Biochemist: The target is small ribosomal subunit protein bS20 from Ehrlichia canis: MANHPSAKKMIKVIKKRTMVNRMRKSRAHNYVKKFLLALAAGNKELMVETFKKAESNLHKCVNKKIIHRNTAARKISRMALKLKTFDLQQQAKAL

The starting design is a 78-residue minibinder: MSVAERLLLIVIELLESLIRRTKSPRKKRKFRRELRKARRLLRRAQHSSDPRFHKYALGMGAALLQDVLDMDDEDDDD

Computed backbone of the complex, before any changes:
């Protein structure tokens, strides 16, 4: 098949979009990682900040069809549970 | 318990959860190898007071965490 100029242009667009989507996925994962690091450090303020950013970026990835809705929901639910557990443990120590 | 030890416990918990969810025997074997690495690193950190080792363990724990997060995404697509 002849290498049509329109086909070459479309290939470049697809490669750029693939790279952007990979970067979006990595950004979402970086905030999930930062949340878990903040949990390990015991820094609630950073946990809350990174949880909000992780949730926002995970939803963006779902909207762009980069990750499945179930994947995002599971990660968000897991982080929310860890934050709730952290709060309960802090309350127990204060008593 | 150090930050490194807490992080490794998080990684271990995530790996154990991933192994339970995974249907593929090949993927389970891969995840179990990573779990053994995390457990060995945790054990060494528990028996060392060397801050250079704890810094190393924290870095290794962070790298393992990234790998686990990537594997977790792949498993959901199955």
């Amino acid at each position: 098949m002849a290498n049509h100029p329109s086909a070459k242009k479309m290939i470049k667009v697809i490669k750029k979009r693939t790279m952007v989507n990979r970067m979006r996925k990595s950004r979402a994962h970086n905030y999930v990682k930062k949340f878990l690091l903040a949990l390990a450090a015991g820094n609630k303020e950073l946990m809350v900040e990174t949880f909000k950013k992780a949730e926002s970026n995970l939803h963006k990835c779902v909207n762009k069809k980069i990750i499945h809705r179930n994947t995002a929901a599971r990660k968000i639910s897991r982080m929310a549970l860890k934050l709730k557990t952290f709060d309960l443990q802090q309350q127990a120590k204060a008593l | 318990m150090s930050v490194a030890e807490r992080l490794l416990l998080i990684v271990i918990e995530l790996l154990e959860s991933l192994i339970r969810r995974t249907k593929s025997p090949r993927k389970k074997r891969k995840f179990r190898r990573e779990l053994r690495k995390a457990r060995r690193l945790l054990r060494r950190a528990q028996h060392s007071s060397d801050p250079r080792f704890h810094k190393y363990a924290l870095g290794m724990g962070a790298a393992l965490l990234q790998d686990v997060l990537d594997m977790d995404d792949e498993d959901d697509d199955d």

How does it sit on the target?

Structural biologist: The structures, and every verdict on whether binding rises, falls or holds, are computed rather than measured. On binder helix 1, Val3, Leu7 and Ile10 cover a hydrophobic patch formed by target Leu36, Leu37, Leu39, Ala40 and Ala41. On binder helix 3, Leu65 and Leu69 lie along target Val32, Lys33 and Leu36. The binder's Glu13, Asp72, Asp73 and Asp76 form salt bridges with the target's lysines and arginines. Each round is compared with the baseline, the best design so far.

Biochemist: Will I10L with D72W let the binder engage the target more strongly?

Structural biologist: No, far less strongly, by prediction. Binder Ile10 nestles against target Leu36, Leu39 and Ala40, while Asp72 pairs with target Arg74, Lys75 and Arg78. The variant has no reliable placement. Trading that acid for a bulky ring may be costly, but the two changes cannot be separated.

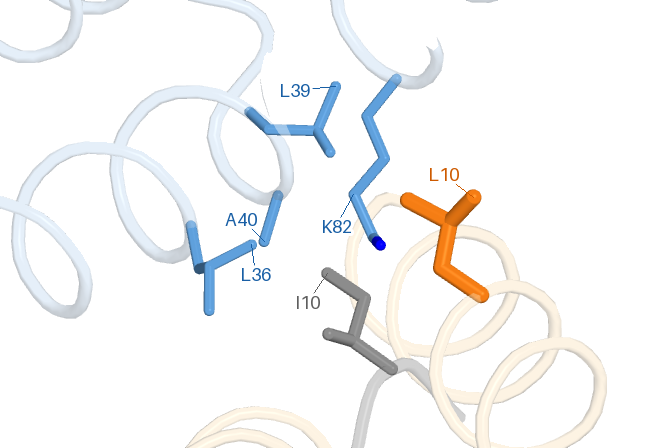
I10L beside target Leu36, Leu39, Ala40 and Lys82, with the old side chain gray, the new one orange and target residues blue. In every panel, a dashed line is a polar contact in that particular model; some don't hold up in repeat predictions, and the text doesn't count them.

Biochemist: Tell me if D70L compromises binding.

Structural biologist: It doesn't; it strengthens predicted binding. Binder Asp70 hydrogen-bonds to target His29, whereas leucine rests against both His29 and Lys25, probably suiting the ring and the lysine's hydrocarbon stem. The backbone of binder Leu69 also gains a hydrogen bond to target Lys75. This becomes the baseline.

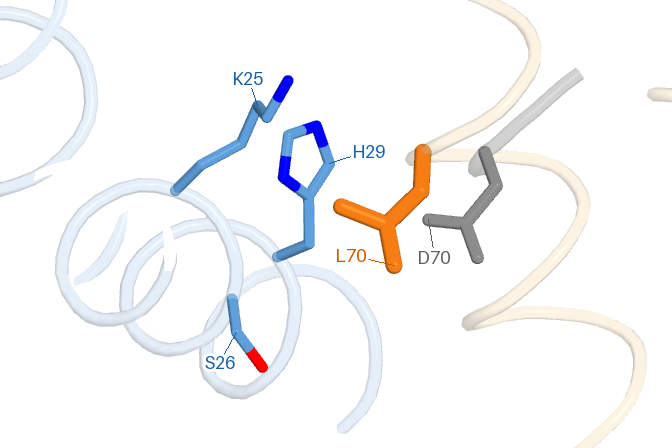
D70L beside target Lys25, Ser26 and His29.

Biochemist: What do L14E and L70E together do to affinity?

Structural biologist: They leave predicted affinity about where it is. Binder Leu14 lies against target Arg78, and glutamate there forms salt bridges with Arg78 and Lys82. Binder Glu70, however, gives up leucine's packing and only grazes target His29. A gain may offset a loss, and the baseline stays.

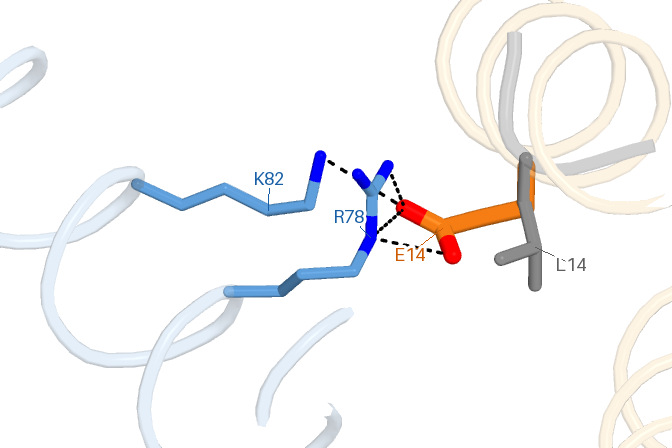
L14E with target Arg78 and Lys82.

Biochemist: Compared with the baseline, does the version with L7M and L70D bind better?

Structural biologist: No, predicted binding declines sharply, and no convincing complex emerges. Binder Leu7 normally touches target Leu36, Leu37 and Ala40, and Leu70 meets target Lys25 and His29. Restoring aspartate undoes the earlier gain, and flexible methionine may fit the hydrophobic patch less well.

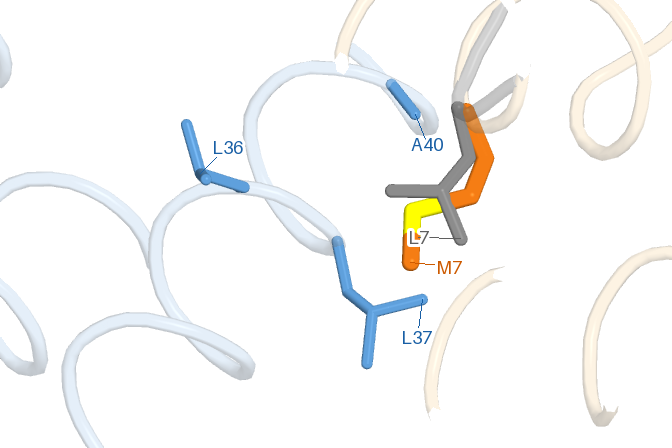
L7M laid onto the earlier design's pose, near target Leu36, Leu37 and Ala40.

Biochemist: If Q66F and L70Y were made, would binding suffer?

Structural biologist: Yes, it is expected to suffer badly. Binder Gln66 and Leu70 both lean on target His29. Two aromatic rings a helical turn apart might crowd that spot, though the variant cannot be placed confidently enough to tell.

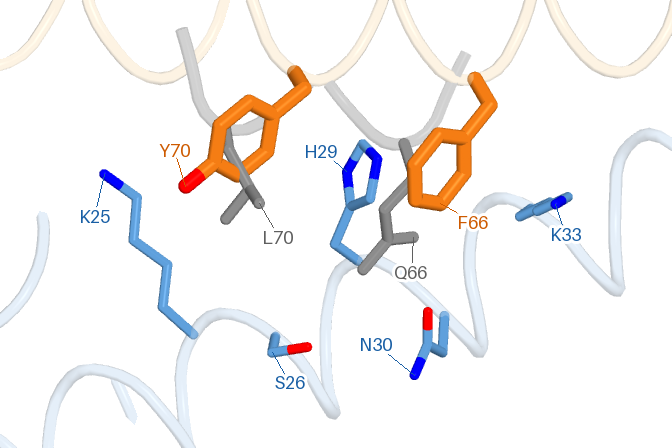
Q66F and L70Y with target Lys25, Ser26, His29, Asn30 and Lys33.

Biochemist: Is the effect of L7H with I10K on affinity positive, negative or null?

Structural biologist: Strongly negative, as modelled. Both binder positions leave the patch around target Leu36 and Ala40, and the binder sits differently. His7 hydrogen-bonds to the backbone of target Leu88 and touches Leu88 and Ala92, while binder Lys10 also meets Leu88. The original hydrophobic patch presumably cannot repay the cost of burying polar groups.

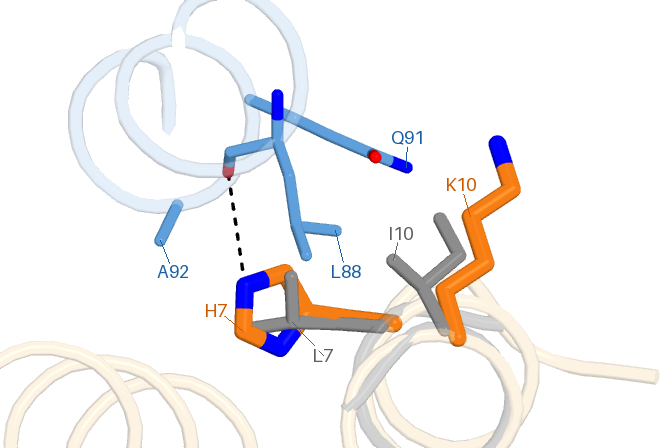
L7H and I10K near target Leu88, Gln91 and Ala92, with the old binder laid onto the new pose.

Biochemist: Will L70E alone make the binder hold more strongly?

Structural biologist: No, less strongly, in the prediction. Leucine's packing against target Lys25 and His29 dwindles to a brush with His29, and binder Ser17 loses a hydrogen bond to target Arg78. The glutamate forms no salt bridge in return, so Leu70 stays.

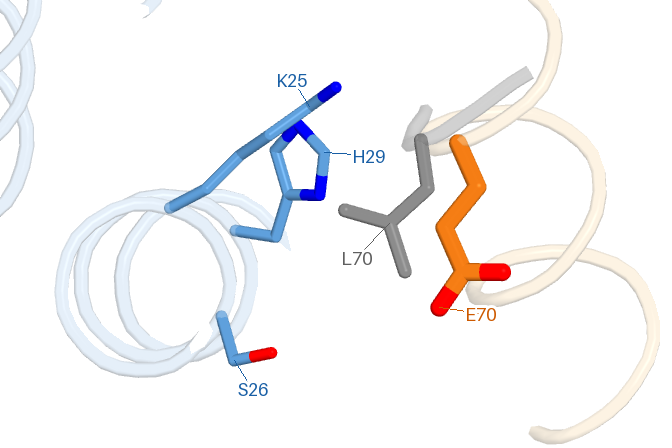
L70E near target Lys25, Ser26 and His29.

Biochemist: Tell me if E13R with D72Q compromises binding.

Structural biologist: Yes, predicted binding is severely compromised, with no dependable pose. In the baseline, binder Glu13 pairs with target Lys82, and Asp72 with target Arg74. Reversing one charge and neutralizing the other probably weakens the attraction to this positive surface.

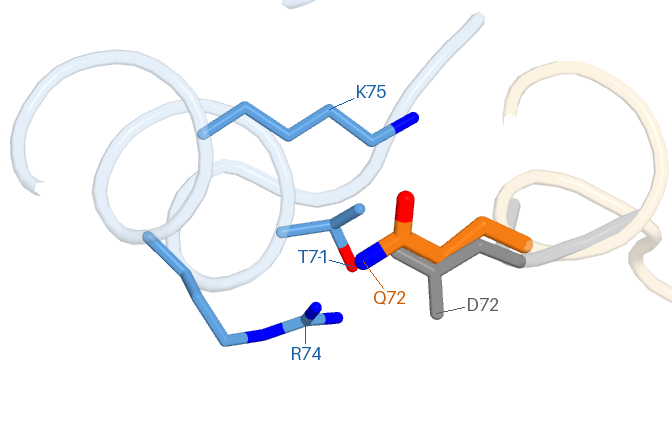
D72Q laid onto the earlier design's pose, near target Thr71, Arg74 and Lys75.

Biochemist: What do D72Y and D73F do to affinity?

Structural biologist: They greatly reduce computed affinity. The rings do find contacts: Tyr72 touches target Lys75 and hydrogen-bonds to Arg78, and binder Phe73 lies against target His29 and Lys75. But the aspartates' salt bridges to target Arg74 and Lys75 vanish, and aromatic packing seems a poor substitute.

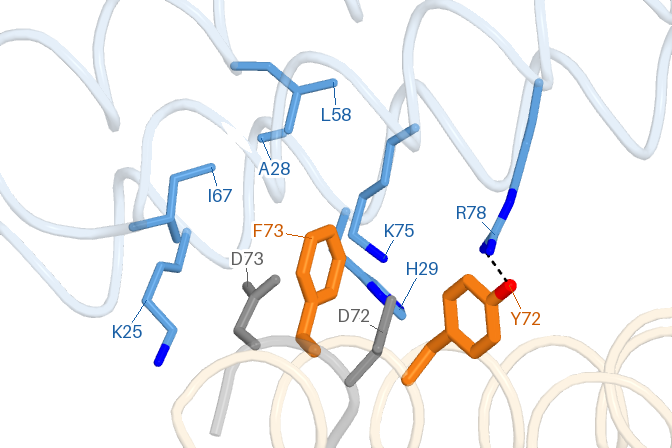
D72Y and D73F among target residues including Lys25, His29, Ile67, Lys75 and Arg78.

Biochemist: Against the baseline, does L14E alone improve binding?

Structural biologist: No, predicted binding is on a par. Packing against target Arg78 gives way to salt bridges with Arg78 and Lys82. Meanwhile, binder Ser17 and the Leu69 backbone lose their hydrogen bonds to the target, which may cancel the benefit. The change is not kept.

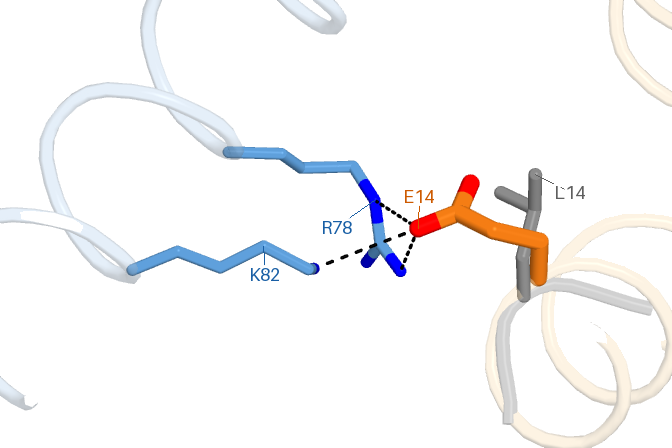
L14E facing target Arg78 and Lys82.

Biochemist: If L14E and L64I were made together, would binding suffer?

Structural biologist: No, it is predicted to improve. Binder Glu14 again bridges target Arg78 and Lys82, and Asp73 gains packing against target His29. Since L14E alone is neutral, L64I appears to matter in this pairing. Yet neither residue at binder position 64 steadily touches the target, so the contacts don't explain how. Both changes enter the baseline.

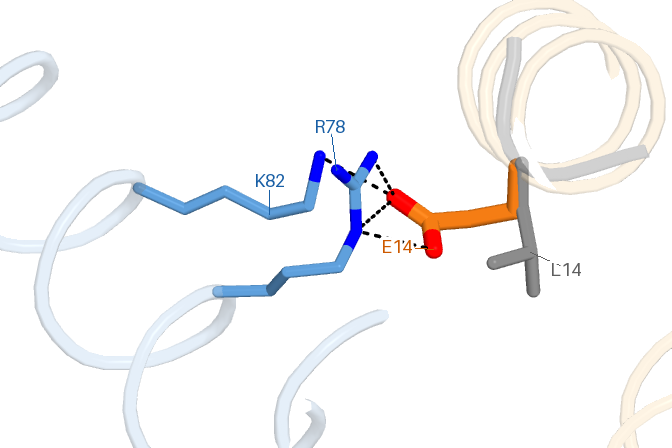
L14E alongside target Arg78 and Lys82.

Biochemist: Is the effect of Q66W with L70Q positive, negative or null?

Structural biologist: Essentially null, as computed. Binder Trp66 spreads over target Ser26, His29, Asn30 and Lys33, which glutamine only skims. But Gln70 hardly reaches target His29, and binder Leu69 loses its backbone bond to target Lys75. The trade looks even, and the baseline stands.

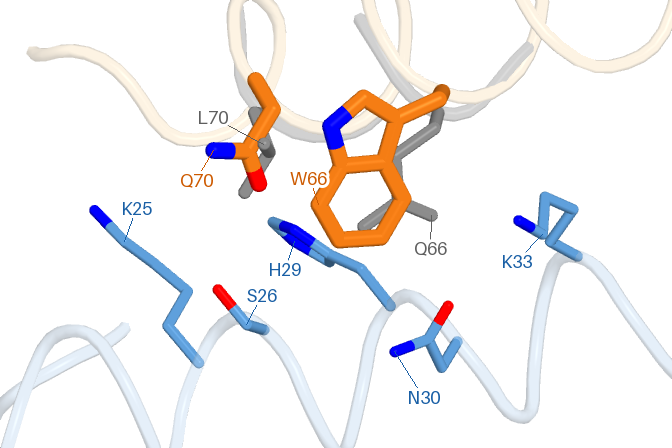
Q66W and L70Q with target Lys25, Ser26, His29, Asn30 and Lys33.

Biochemist: Will L7M with I10M engage the target more strongly?

Structural biologist: No, the prediction is much weaker binding. Binder Met10 keeps isoleucine's partners, while Met7 keeps target Leu37 and exchanges Ala40 for Leu36. Those contacts hardly explain the drop. Perhaps branched side chains fit better than methionines, which lose more freedom on binding.

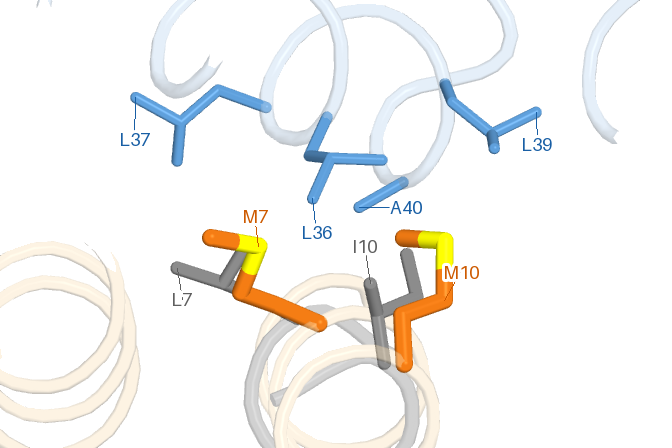
L7M and I10M against target Leu36, Leu37, Leu39 and Ala40.

Biochemist: Tell me if L70K with D72M compromises binding.

Structural biologist: Yes, modelled binding falls steeply. Binder Lys70 loses leucine's hold on target His29. Met72 only brushes target Lys75, where aspartate forms salt bridges with both Arg74 and Lys75. Both changes make the binder less negative, which probably suits this basic surface poorly.

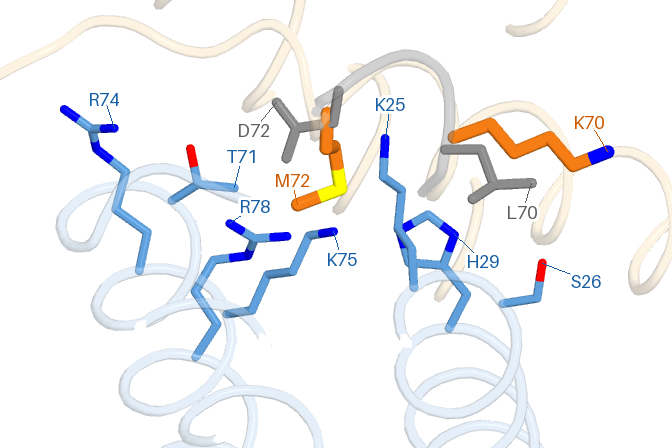
L70K and D72M near target residues including Lys25, His29, Arg74 and Lys75.

Biochemist: What do R21E and D73E do to affinity?

Structural biologist: They reduce predicted affinity. Binder Arg21 sits near the like charge of target Arg74, whereas Glu21 pairs with target Arg78, and binder Glu73 keeps aspartate's partners. However, binder Leu69, Leu70 and Asp72 each lose a contact. The longer side chain at 73 may unsettle its neighbors, though neither change is tested alone.

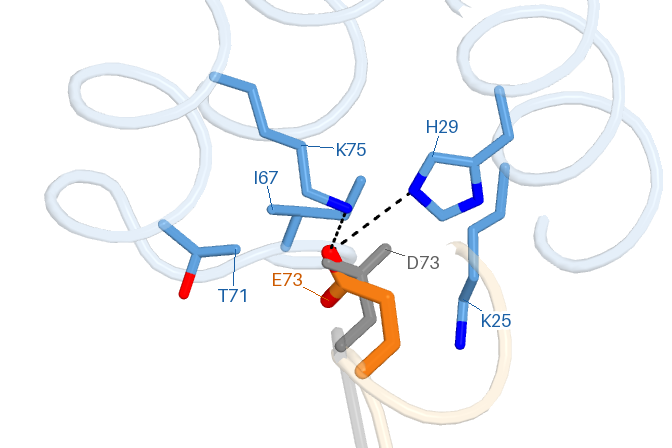
D73E among target Lys25, His29, Ile67, Thr71 and Lys75.

Biochemist: Does the version with A62W and L69S bind better than the baseline?

Structural biologist: No, computed binding declines. Binder Trp62 extends alanine's contact with target Leu37 to Lys33 and Lys34. But Ser69 retains only target His29, losing leucine's packing against Val32 and Lys33 and the backbone bond to Lys75. Added bulk at 62 apparently cannot replace that anchor.

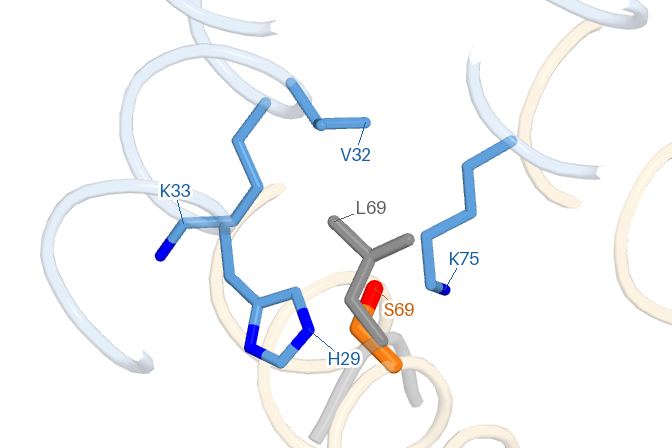
L69S with target His29, Val32, Lys33 and Lys75.

Biochemist: If S17E and L70E were made, would binding suffer?

Structural biologist: No, it is expected to improve, and both changes join the baseline. Binder Glu17 settles against target Arg78, which serine scarcely reaches, while Glu70 keeps only a glancing contact with target His29. Among other shifts, binder Gln66 gains a hydrogen bond to target Lys33. L70E alone hurts an earlier baseline, so Glu17 or the added negative charge may be helping, but neither is isolated.

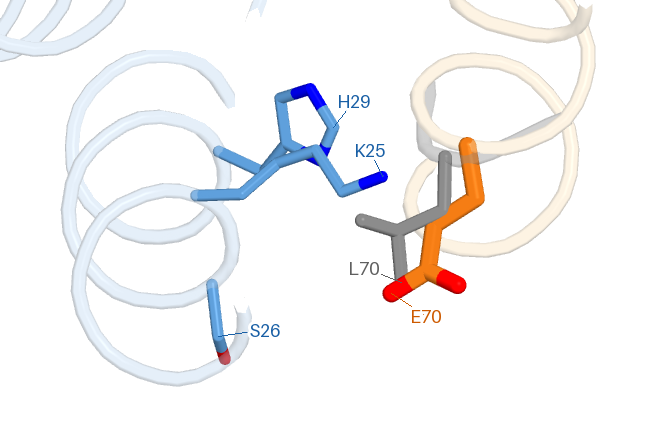
L70E beside target Lys25, Ser26 and His29.

Biochemist: Is the effect of Q66S with D72E positive, negative or null?

Structural biologist: About null, by prediction. Binder Ser66 preserves the hydrogen bond to target Lys33. Glu72 touches target Thr71 and Lys75 but loses the salt bridge to Arg74, while binder Glu70 gains one to target Lys25, possibly compensating. Neither change is kept.

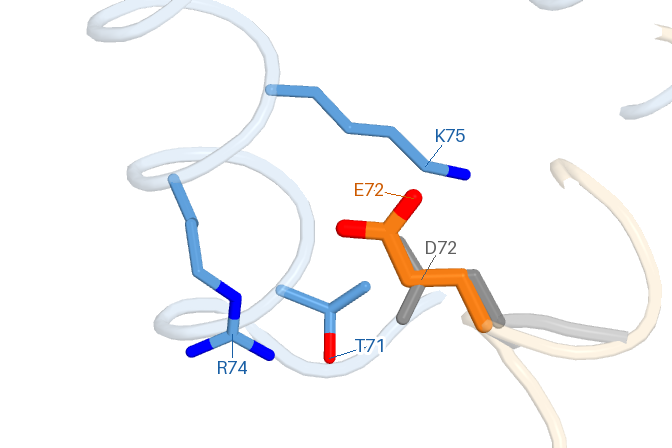
D72E near target Thr71, Arg74 and Lys75.

Biochemist: Will E14D with D72E let the binder engage more strongly?

Structural biologist: No, about as strongly, as modelled. The shorter binder Asp14 keeps target Lys82 but lets go of Arg78, and binder Glu72 moves its salt bridge from target Arg74 to Arg78. This cluster of positive charges seems to offer acids alternative partners. The baseline stays.

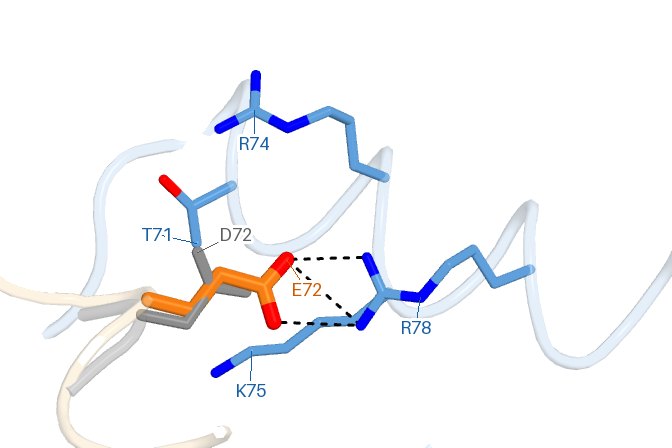
D72E with target Thr71, Arg74, Lys75 and Arg78.

Biochemist: Which design ranks best overall?

Structural biologist: The one carrying L14E, S17E, L64I and D70E, predicted to bind far better than the start: MSVAERLLLIVIEELEELIRRTKSPRKKRKFRRELRKARRLLRRAQHSSDPRFHKYALGMGAAILQDVLEMDDEDDDD

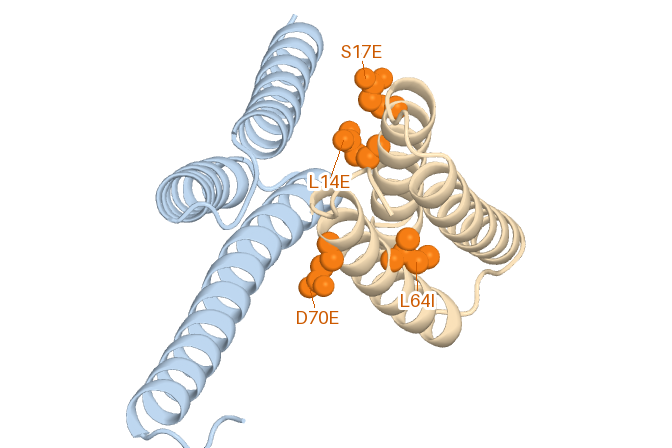
The whole final complex, with the target pale blue, the binder pale orange and side chains that differ from the start as orange spheres.

Biochemist: So what does this target want from a binder?

Structural biologist: The predictions favor branched hydrophobic side chains flanked by acids. Binder Leu7 and Ile10 cover the patch around target Leu36 and Ala40, while binder Leu65 and Leu69 follow the target helix from His29 to Leu36. Acids at binder positions 13, 14 and 17 face target Arg78 and Lys82, and those at 72 and 73 meet target Arg74 and Lys75. Either acid seems tolerated at 14 and 72.

Binder position 70 depends on context: leucine beats both acids as a single change, yet the best design carries glutamate. Position 66 accepts glutamine, serine or tryptophan in suitable company. Judging from paired changes, the predictions disfavor methionine or polar residues at 7 and 10, serine at 69, aromatic rings at both 66 and 70, and removing the negative charge at 13, 72 or 73.